Nanobody design against a DUF3791 domain-containing protein

The target was a DUF3791 domain-containing protein from Marinilabiliales.

Target sequence: MNILSTINKQLNRQEVLEELVKVFSPYALNLLKSGGDFSYMNMYADNFRDQLLNQTNFSEYDIYTILNEACDISWRNQVNN

Starting nanobody, numbered sequentially along the chain: EVQLVESGGGLVQAGGSLRLSCAASGRTFDIFTMGWFRQAPGKERTFVARINVRSGFTYYADSVKGRFTISRDNAKNTVYLQMNSLKPEDTAIYYCAALVLTRDFRFKLYWGQGTQVTVSS

The two are predicted to dock like this:
């Protein structure tokens, strides 16, 4: 759950995005199919926001857009092939 | 808060076509994906199709692939489900759904009231 375990270095948007995609990929397919138990996703979203607000200069809106994009990418990666 | 209003349901003969619409209003900028579910009598609600708002990627249940097409009009915050080659087993109440990521960082699923589709043999 600690997305930023390696943040001793300066993080950019792309690095944060890639880590988030890894976190969300196991859950992405089930969000609409399950009909809506979002407890895990909401917990991850809260932790993500709090960690980045405390450890970076990203604004809350930047964090929101990164999370939104990560979910979109995670859902693409779960295409039923 | 998001409101969804479906339209376009009705009675159609097998082999026919029907187009459903779902208009979203309210905090529509927060909508992350939209889709359609259906519920036949005595059955659980099942996934039909979805579209990711930003990327445009679509997903379909195997039972509707090649027959149904989901699309979106970005200017109107409206999603469509074009249903072709309809079969009696497509008979169901069709529900629009919108998945929202709120500015409070919450995933929330909104539902429309449903529109009935009946396919006669």
């Amino acid at each position: 759950m600690n997305i930023l375990s390696t943040i001793n270095k300066q993080l950019n948007r792309q690095e944060v995005l890639e880590e988030l995609v890894k976190v969300f990929s196991p859950y992405a397919l089930n969000l609409l199919k399950s009909g809506g138990d979002f407890s895990y996703m909401n917990m991850y979203a809260d932790n993500f926001r709090d960690q980045l607000l405390n450890q970076t200069n990203f604004s809350e809106y930047d964090i929101y857009t990164i999370l939104n994009e990560a979910c979109d990418i995670s859902w693409r990666n779960q295409v039923n092939n | 808060e998001v409101q969804l209003v479906e339209s376009g349901g009705g009675l159609v003969q097998a082999g026919g076509s029907l187009r459903l619409s779902c208009a979203a209003s309210g905090r529509t900028f927060d909508i992350f994906t939209m889709g359609w579910f259906r519920q036949a009598p005595g059955k659980e609600r099942t996934f039909v199709a979805r579209i990711n708002v930003r990327s445009g990627f679509t997903y379909y249940a195997d039972s509707v692939k090649g027959r149904f097409t989901i699309s979106r009009d970005n200017a109107k915050n409206t999603v469509y489900l074009q249903m072709n080659s309809l079969k009696p087993e497509d008979t169901a109440i069709y529900y629009c759904a919108a998945l929202v990521l709120t500015r409070d960082f919450r995933f929330k699923l909104y539902w429309g009231q449903g529109t009935q589709v009946t396919v006669s043999s």

All structures here, and every gain, loss or lack of change in binding, were computed rather than measured.

The first design carried F29R in CDR1 and S55I in CDR2. Neither original residue had assignable contacts, because the starting nanobody could not be placed reliably. The model indicated essentially unaltered binding. R29 found no consistent partner and I55 only grazed target D72 and R76, so the starting sequence remained the working design.

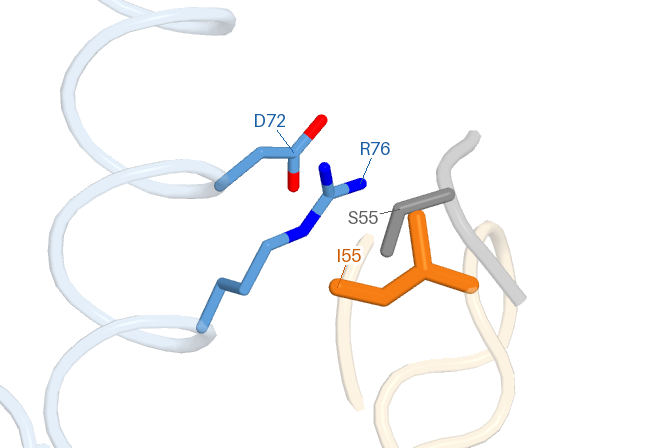
S55I near target D72 and R76, with the old side chain gray, the new one orange and target residues blue. Throughout, dashed lines are the polar contacts of just the one model drawn; some don't hold up in repeat predictions, and the text doesn't count them.

S55G and T58V changed two CDR2 residues of that same unplaced nanobody. Predicted affinity turned out higher, and this became the working design. Neither new residue touched the target consistently, so contacts did not explain the gain. Glycine permits backbone turns and valine favors strands, so the pair may have helped shape the loop.

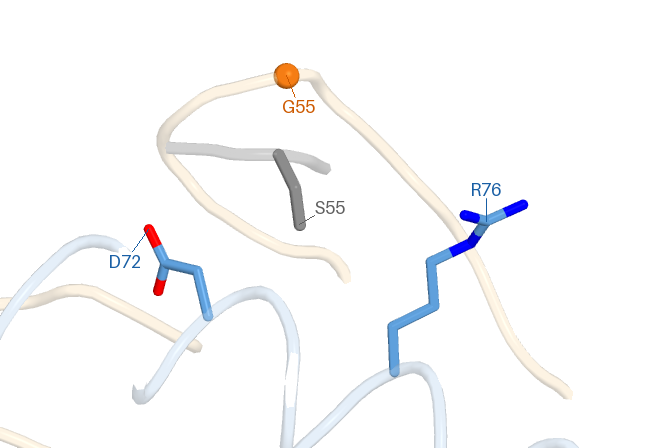
S55G near target D72 and R76.

F32H and L99F came next. In CDR1, F32 had rested against target C71 and D72, while L99 in CDR3 lay against target L31, F38 and W75. Modelled binding appeared diminished. The complex lost its well-defined pose, leaving no way to tell which mutation was responsible.

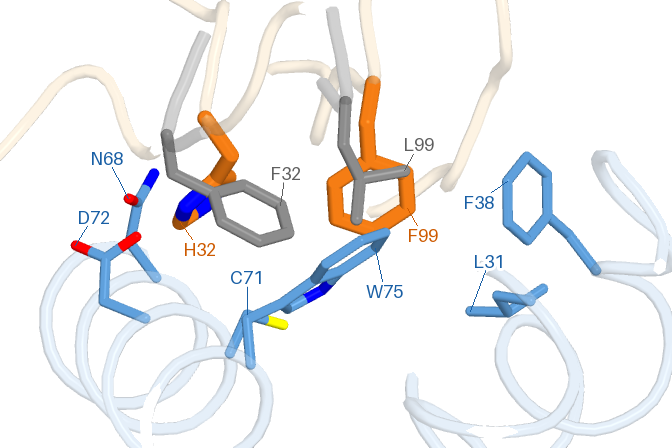
F32H and L99F with target L31, F38, C71, D72 and W75.

N52T and F57I altered CDR2, where N52 hydrogen-bonded to the backbone of target D72 and F57 leaned on target R76. The prediction showed about the same binding. T52 met target W75, and I57 met W75, R76 and V79. New packing may have offset the lost hydrogen bond, but the pair was not kept.

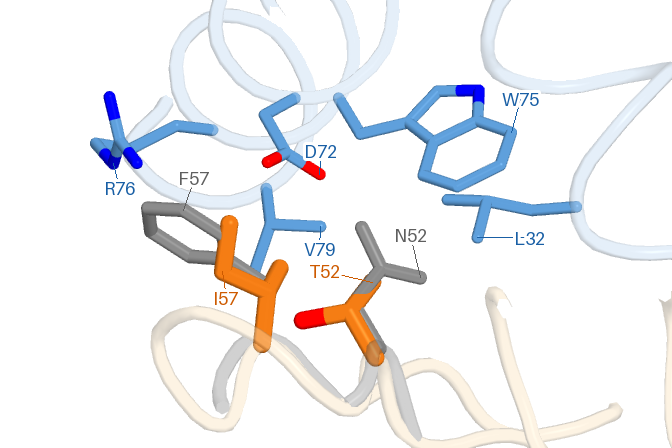
N52T and F57I with target D72, W75, R76 and V79, the old binder overlaid on the new pose.

F32Y was combined with L101R. F32 touched target C71 and D72, and CDR3 residue L101 packed against target Y64, L67 and N68, with a backbone hydrogen bond to Y64. Computed affinity was far lower, and no reliable pose remained. A charge on that largely nonpolar patch was a plausible cause, although the tyrosine's added hydroxyl could also have interfered.

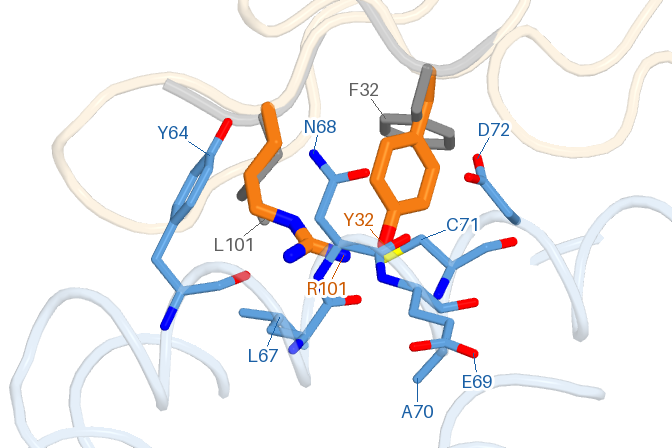
F32Y and L101R overlaid on the earlier pose, with target Y64, L67, N68, C71 and D72.

Another design paired L99F with F107H in CDR3. L99 contacted target L31, F38 and W75. F107 sat among target F24, F38, M41 and C71, and its backbone hydrogen-bonded to N42. Predicted binding appeared greatly diminished, with no dependable placement. Polar histidine probably suited this hydrophobic pocket poorly, though its effect was not isolated.

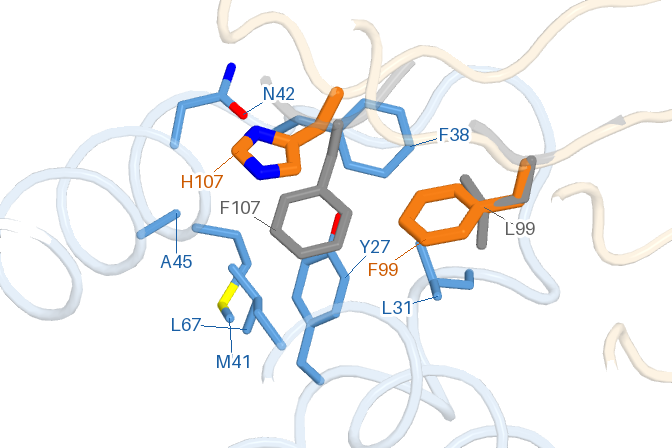
L99F and F107H overlaid on the earlier pose, with target L31, F38, M41 and N42.

Y59I and F107V replaced two rings, Y59 of CDR2 against target N80 and F107 in its pocket. The model gave severely impaired binding and no settled pose. Valine was hydrophobic but perhaps too small for the pocket, and losing the tyrosine may have added to the cost.

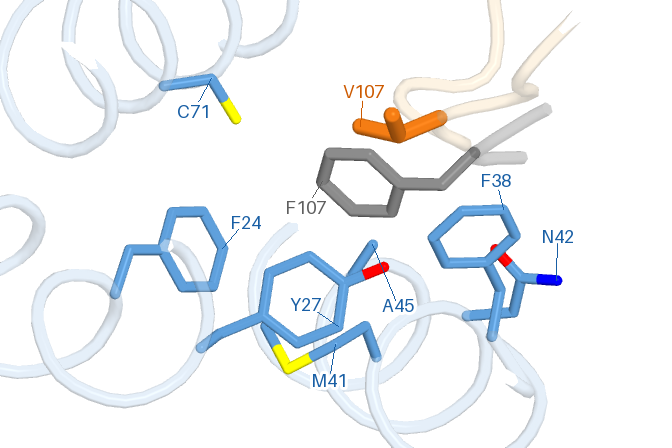
F107V overlaid on the earlier pose, with target F24, F38, M41 and C71.

F32H was then paired with T33A in CDR1, where F32 touched target C71 and D72 and T33 touched target W75. Predicted affinity rose, making this the working design. H32 hydrogen-bonded to target N68 and packed against N68, C71, D72 and W75, while A33 retained the W75 contact. A ring able to hydrogen-bond plausibly suited this partly polar site. However, F32H had fared worse alongside L99F, so its partner mutation evidently mattered.

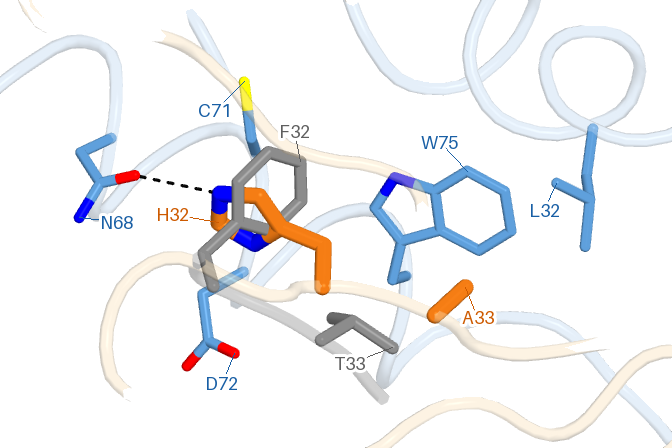
F32H and T33A with target N68, C71, D72 and W75.

N52T and L99F were tried on this background. N52 now packed against target W75 and hydrogen-bonded to its backbone, and L99 still met target L31, F38 and W75. Computed binding appeared unaffected, and neither mutation was kept. T52 retained the packing without the hydrogen bond, while F99 exchanged target L31 for C71, apparently a roughly even trade overall.

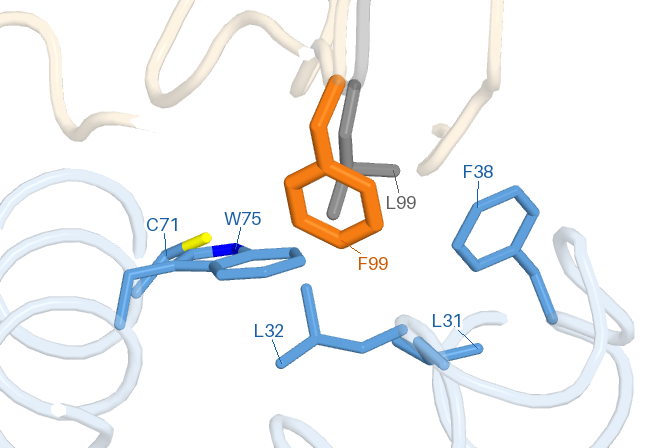
L99F with target L31, F38, C71 and W75.

R54S accompanied L99F in the next design. R54 in CDR2 formed a salt bridge with target D72, despite lying near the like-charged R76, and L99 had the same three hydrophobic partners. The model indicated impaired binding. The pose shifted, S54 had no stable contact, and F99 touched only target W75. The salt bridge may have helped hold the nanobody in register.

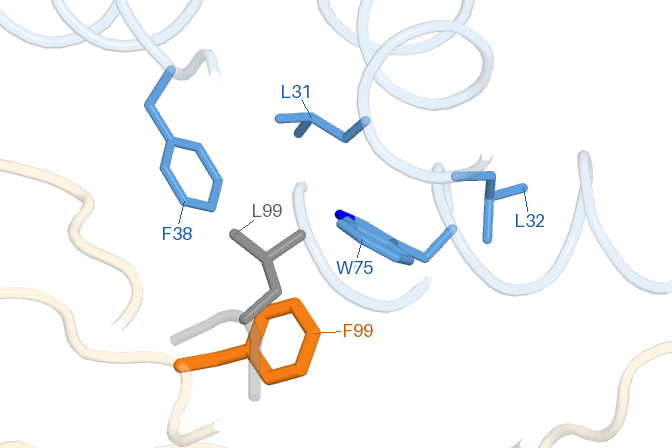
L99F with target L31, L32, F38 and W75.

Y59R and F107L changed Y59, then against target K33 and N81, and F107, which contacted target L31, F38, M41, C71 and N42. Predicted affinity fell sharply, and the nanobody could no longer be placed with confidence. Arginine may have been repelled by target K33, and leucine may not have matched the ring's fit in the pocket.

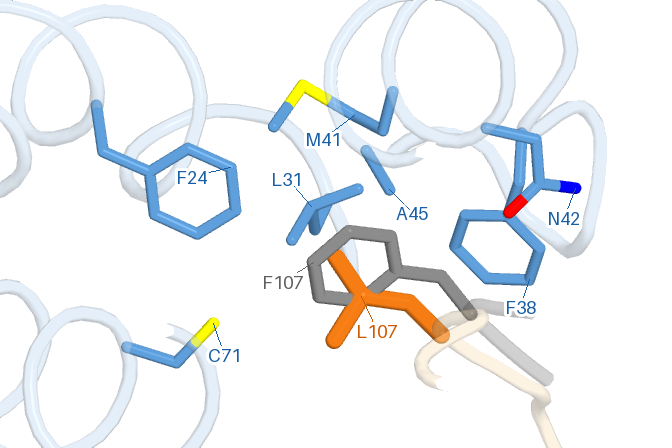
F107L overlaid on the earlier pose, with target L31, F38, M41 and C71.

A33W and M34S modified CDR1, where A33 touched target W75 and M34 only brushed target L32. Modelled binding appeared diminished. W33 gained no partner beyond W75, and S34 made no lasting contact. Residue 34 usually points into a nanobody's core, so serine may have loosened the loop's support.

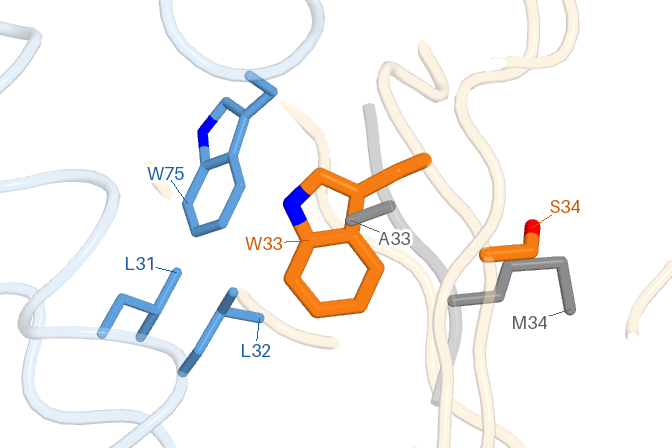
A33W and M34S with target L31, L32 and W75.

R50P was combined with L99F. R50, at the base of CDR2, lay against target L32 and W75, and L99 against target L31, F38 and W75. The model showed greatly improved binding, and this became the working design. P50 touched only L32, while F99 kept all three partners. Binder F57 moved onto target W75, and the backbone of binder G56 hydrogen-bonded to target N80. Removing a long, charged side chain may have let CDR2 settle onto this hydrophobic surface. Since L99F had accompanied no earlier gain, R50P or the combination was the likelier cause.

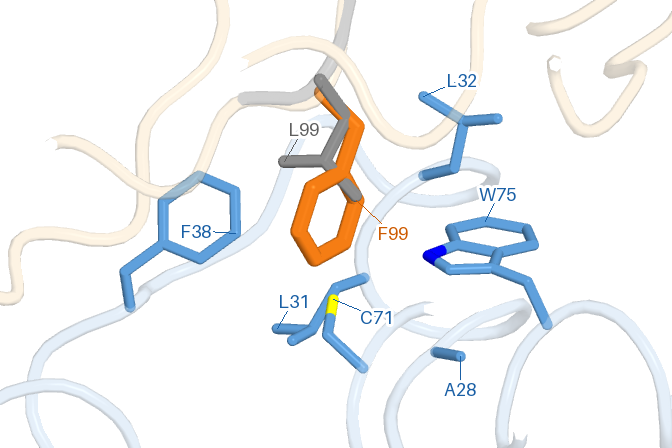
L99F with target L31, F38 and W75.

Y59T and L109A shortened Y59, now against target L29 and N81, and CDR3 residue L109, against target G35 and F38. Computed affinity turned out far lower. T59 and A109 only skimmed the surface, and the binder's backbone hydrogen bonds to target N80 from G56 and to N81 from Y60 disappeared. The smaller side chains probably left both areas underpacked.

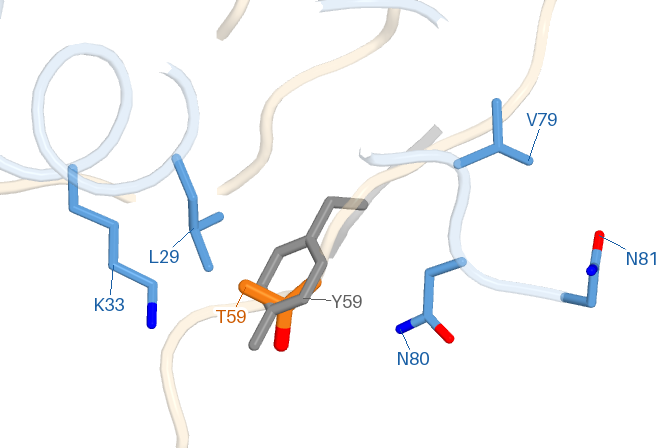
Y59T with target L29, K33, N80 and N81.

F57I and Y59T removed two CDR2 rings. F57 spanned target L29, W75, Q78, V79 and N80, and Y59 met target L29 and N81. Predicted binding appeared reduced. Both replacements made only glancing contact, and the same two backbone hydrogen bonds were lost. F57I had been tolerated earlier with N52T, but the phenylalanine had since acquired more partners and probably mattered more.

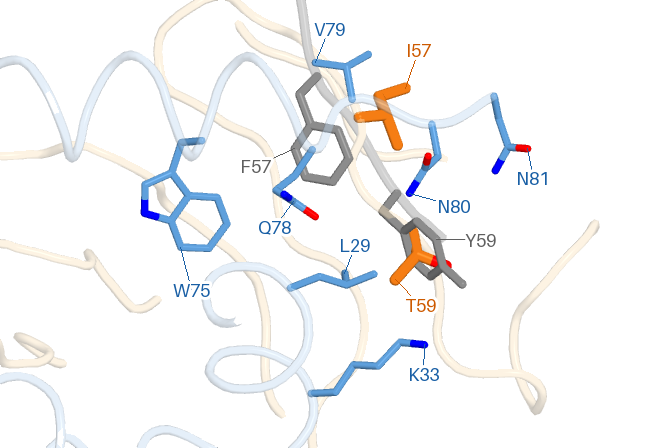
F57I and Y59T with target L29, W75, V79, N80 and N81.

R106S and F107Y altered CDR3. R106 formed a salt bridge with target D46, close to R49, while F107 packed against target F24, F38 and M41. The model gave strongly impaired binding. S106 merely brushed target N42, whereas Y107 kept the pocket contacts and the backbone bond to N42, and added packing against N42 and C71. The lost salt bridge was a likely cost, though a hydroxyl in the hydrophobic pocket may also have hurt.

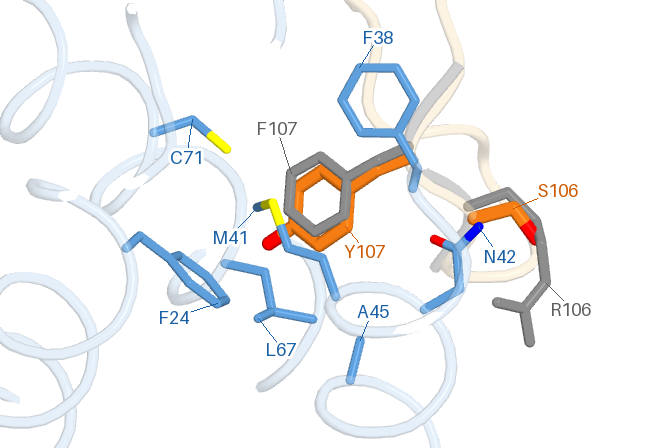
R106S and F107Y with target F24, F38, M41, N42 and C71.

F57I and L109A trimmed the broad contact of F57 around target W75 and V79, and that of L109 with target G35 and F38. Predicted affinity was much lower. I57 only grazed V79, A109 kept just F38, and backbone hydrogen bonds to target N80 and N81 were again lost. Both positions seemed to need their bulk, although neither was tested alone.

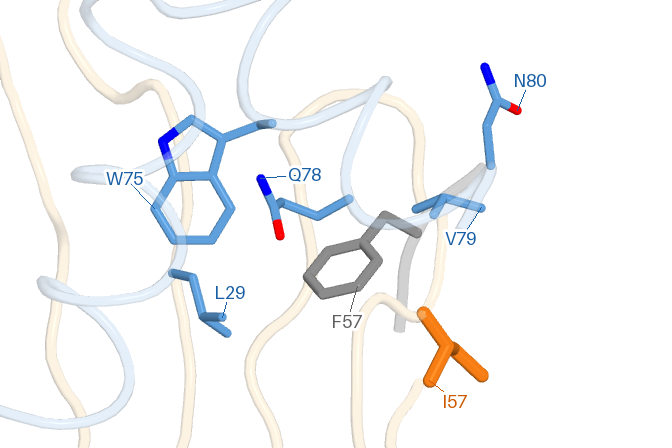
F57I with target L29, W75, Q78, V79 and N80.

The best design overall carried F32H, T33A, R50P, S55G, T58V and L99F. Its predicted binding was far better than the start's, with moderate confidence in the interface.

Final sequence: EVQLVESGGGLVQAGGSLRLSCAASGRTFDIHAMGWFRQAPGKERTFVAPINVRGGFVYYADSVKGRFTISRDNAKNTVYLQMNSLKPEDTAIYYCAAFVLTRDFRFKLYWGQGTQVTVSS

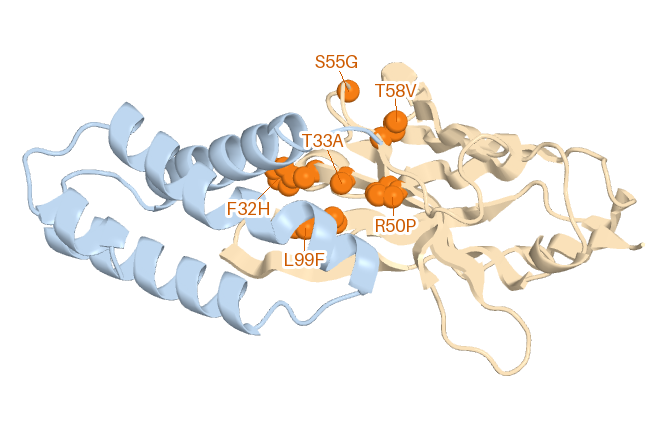
The final complex, with the target pale blue, the binder pale orange and side chains that differ from the start as orange spheres.

The predictions favored a binder that covered the target's hydrophobic surface with rings and large nonpolar side chains. Binder F107 occupied the pocket at target F24, F38 and M41, F99 covered L31, F38 and W75, and L109 flanked F38. Binder L101 and F105 lay along target Y64 and L67. Binder F57 and Y59 covered target L29 and the C-terminal tail, where the binder's backbone hydrogen-bonded to N80 and N81. Compact A33 and P50 suited the area near target W75 and L32. At the polar edges, the favored arrangement set binder H32 against target N68 and D72, R54 against D72, and R106 against D46.

Because mutations came in pairs, individual assignments remained inferences. The predictions argued against replacing binder F107, shrinking F57, Y59 or L109 in the final pose, putting a charge at 101, combining a bulky 33 with a small polar 34, or removing either salt bridge.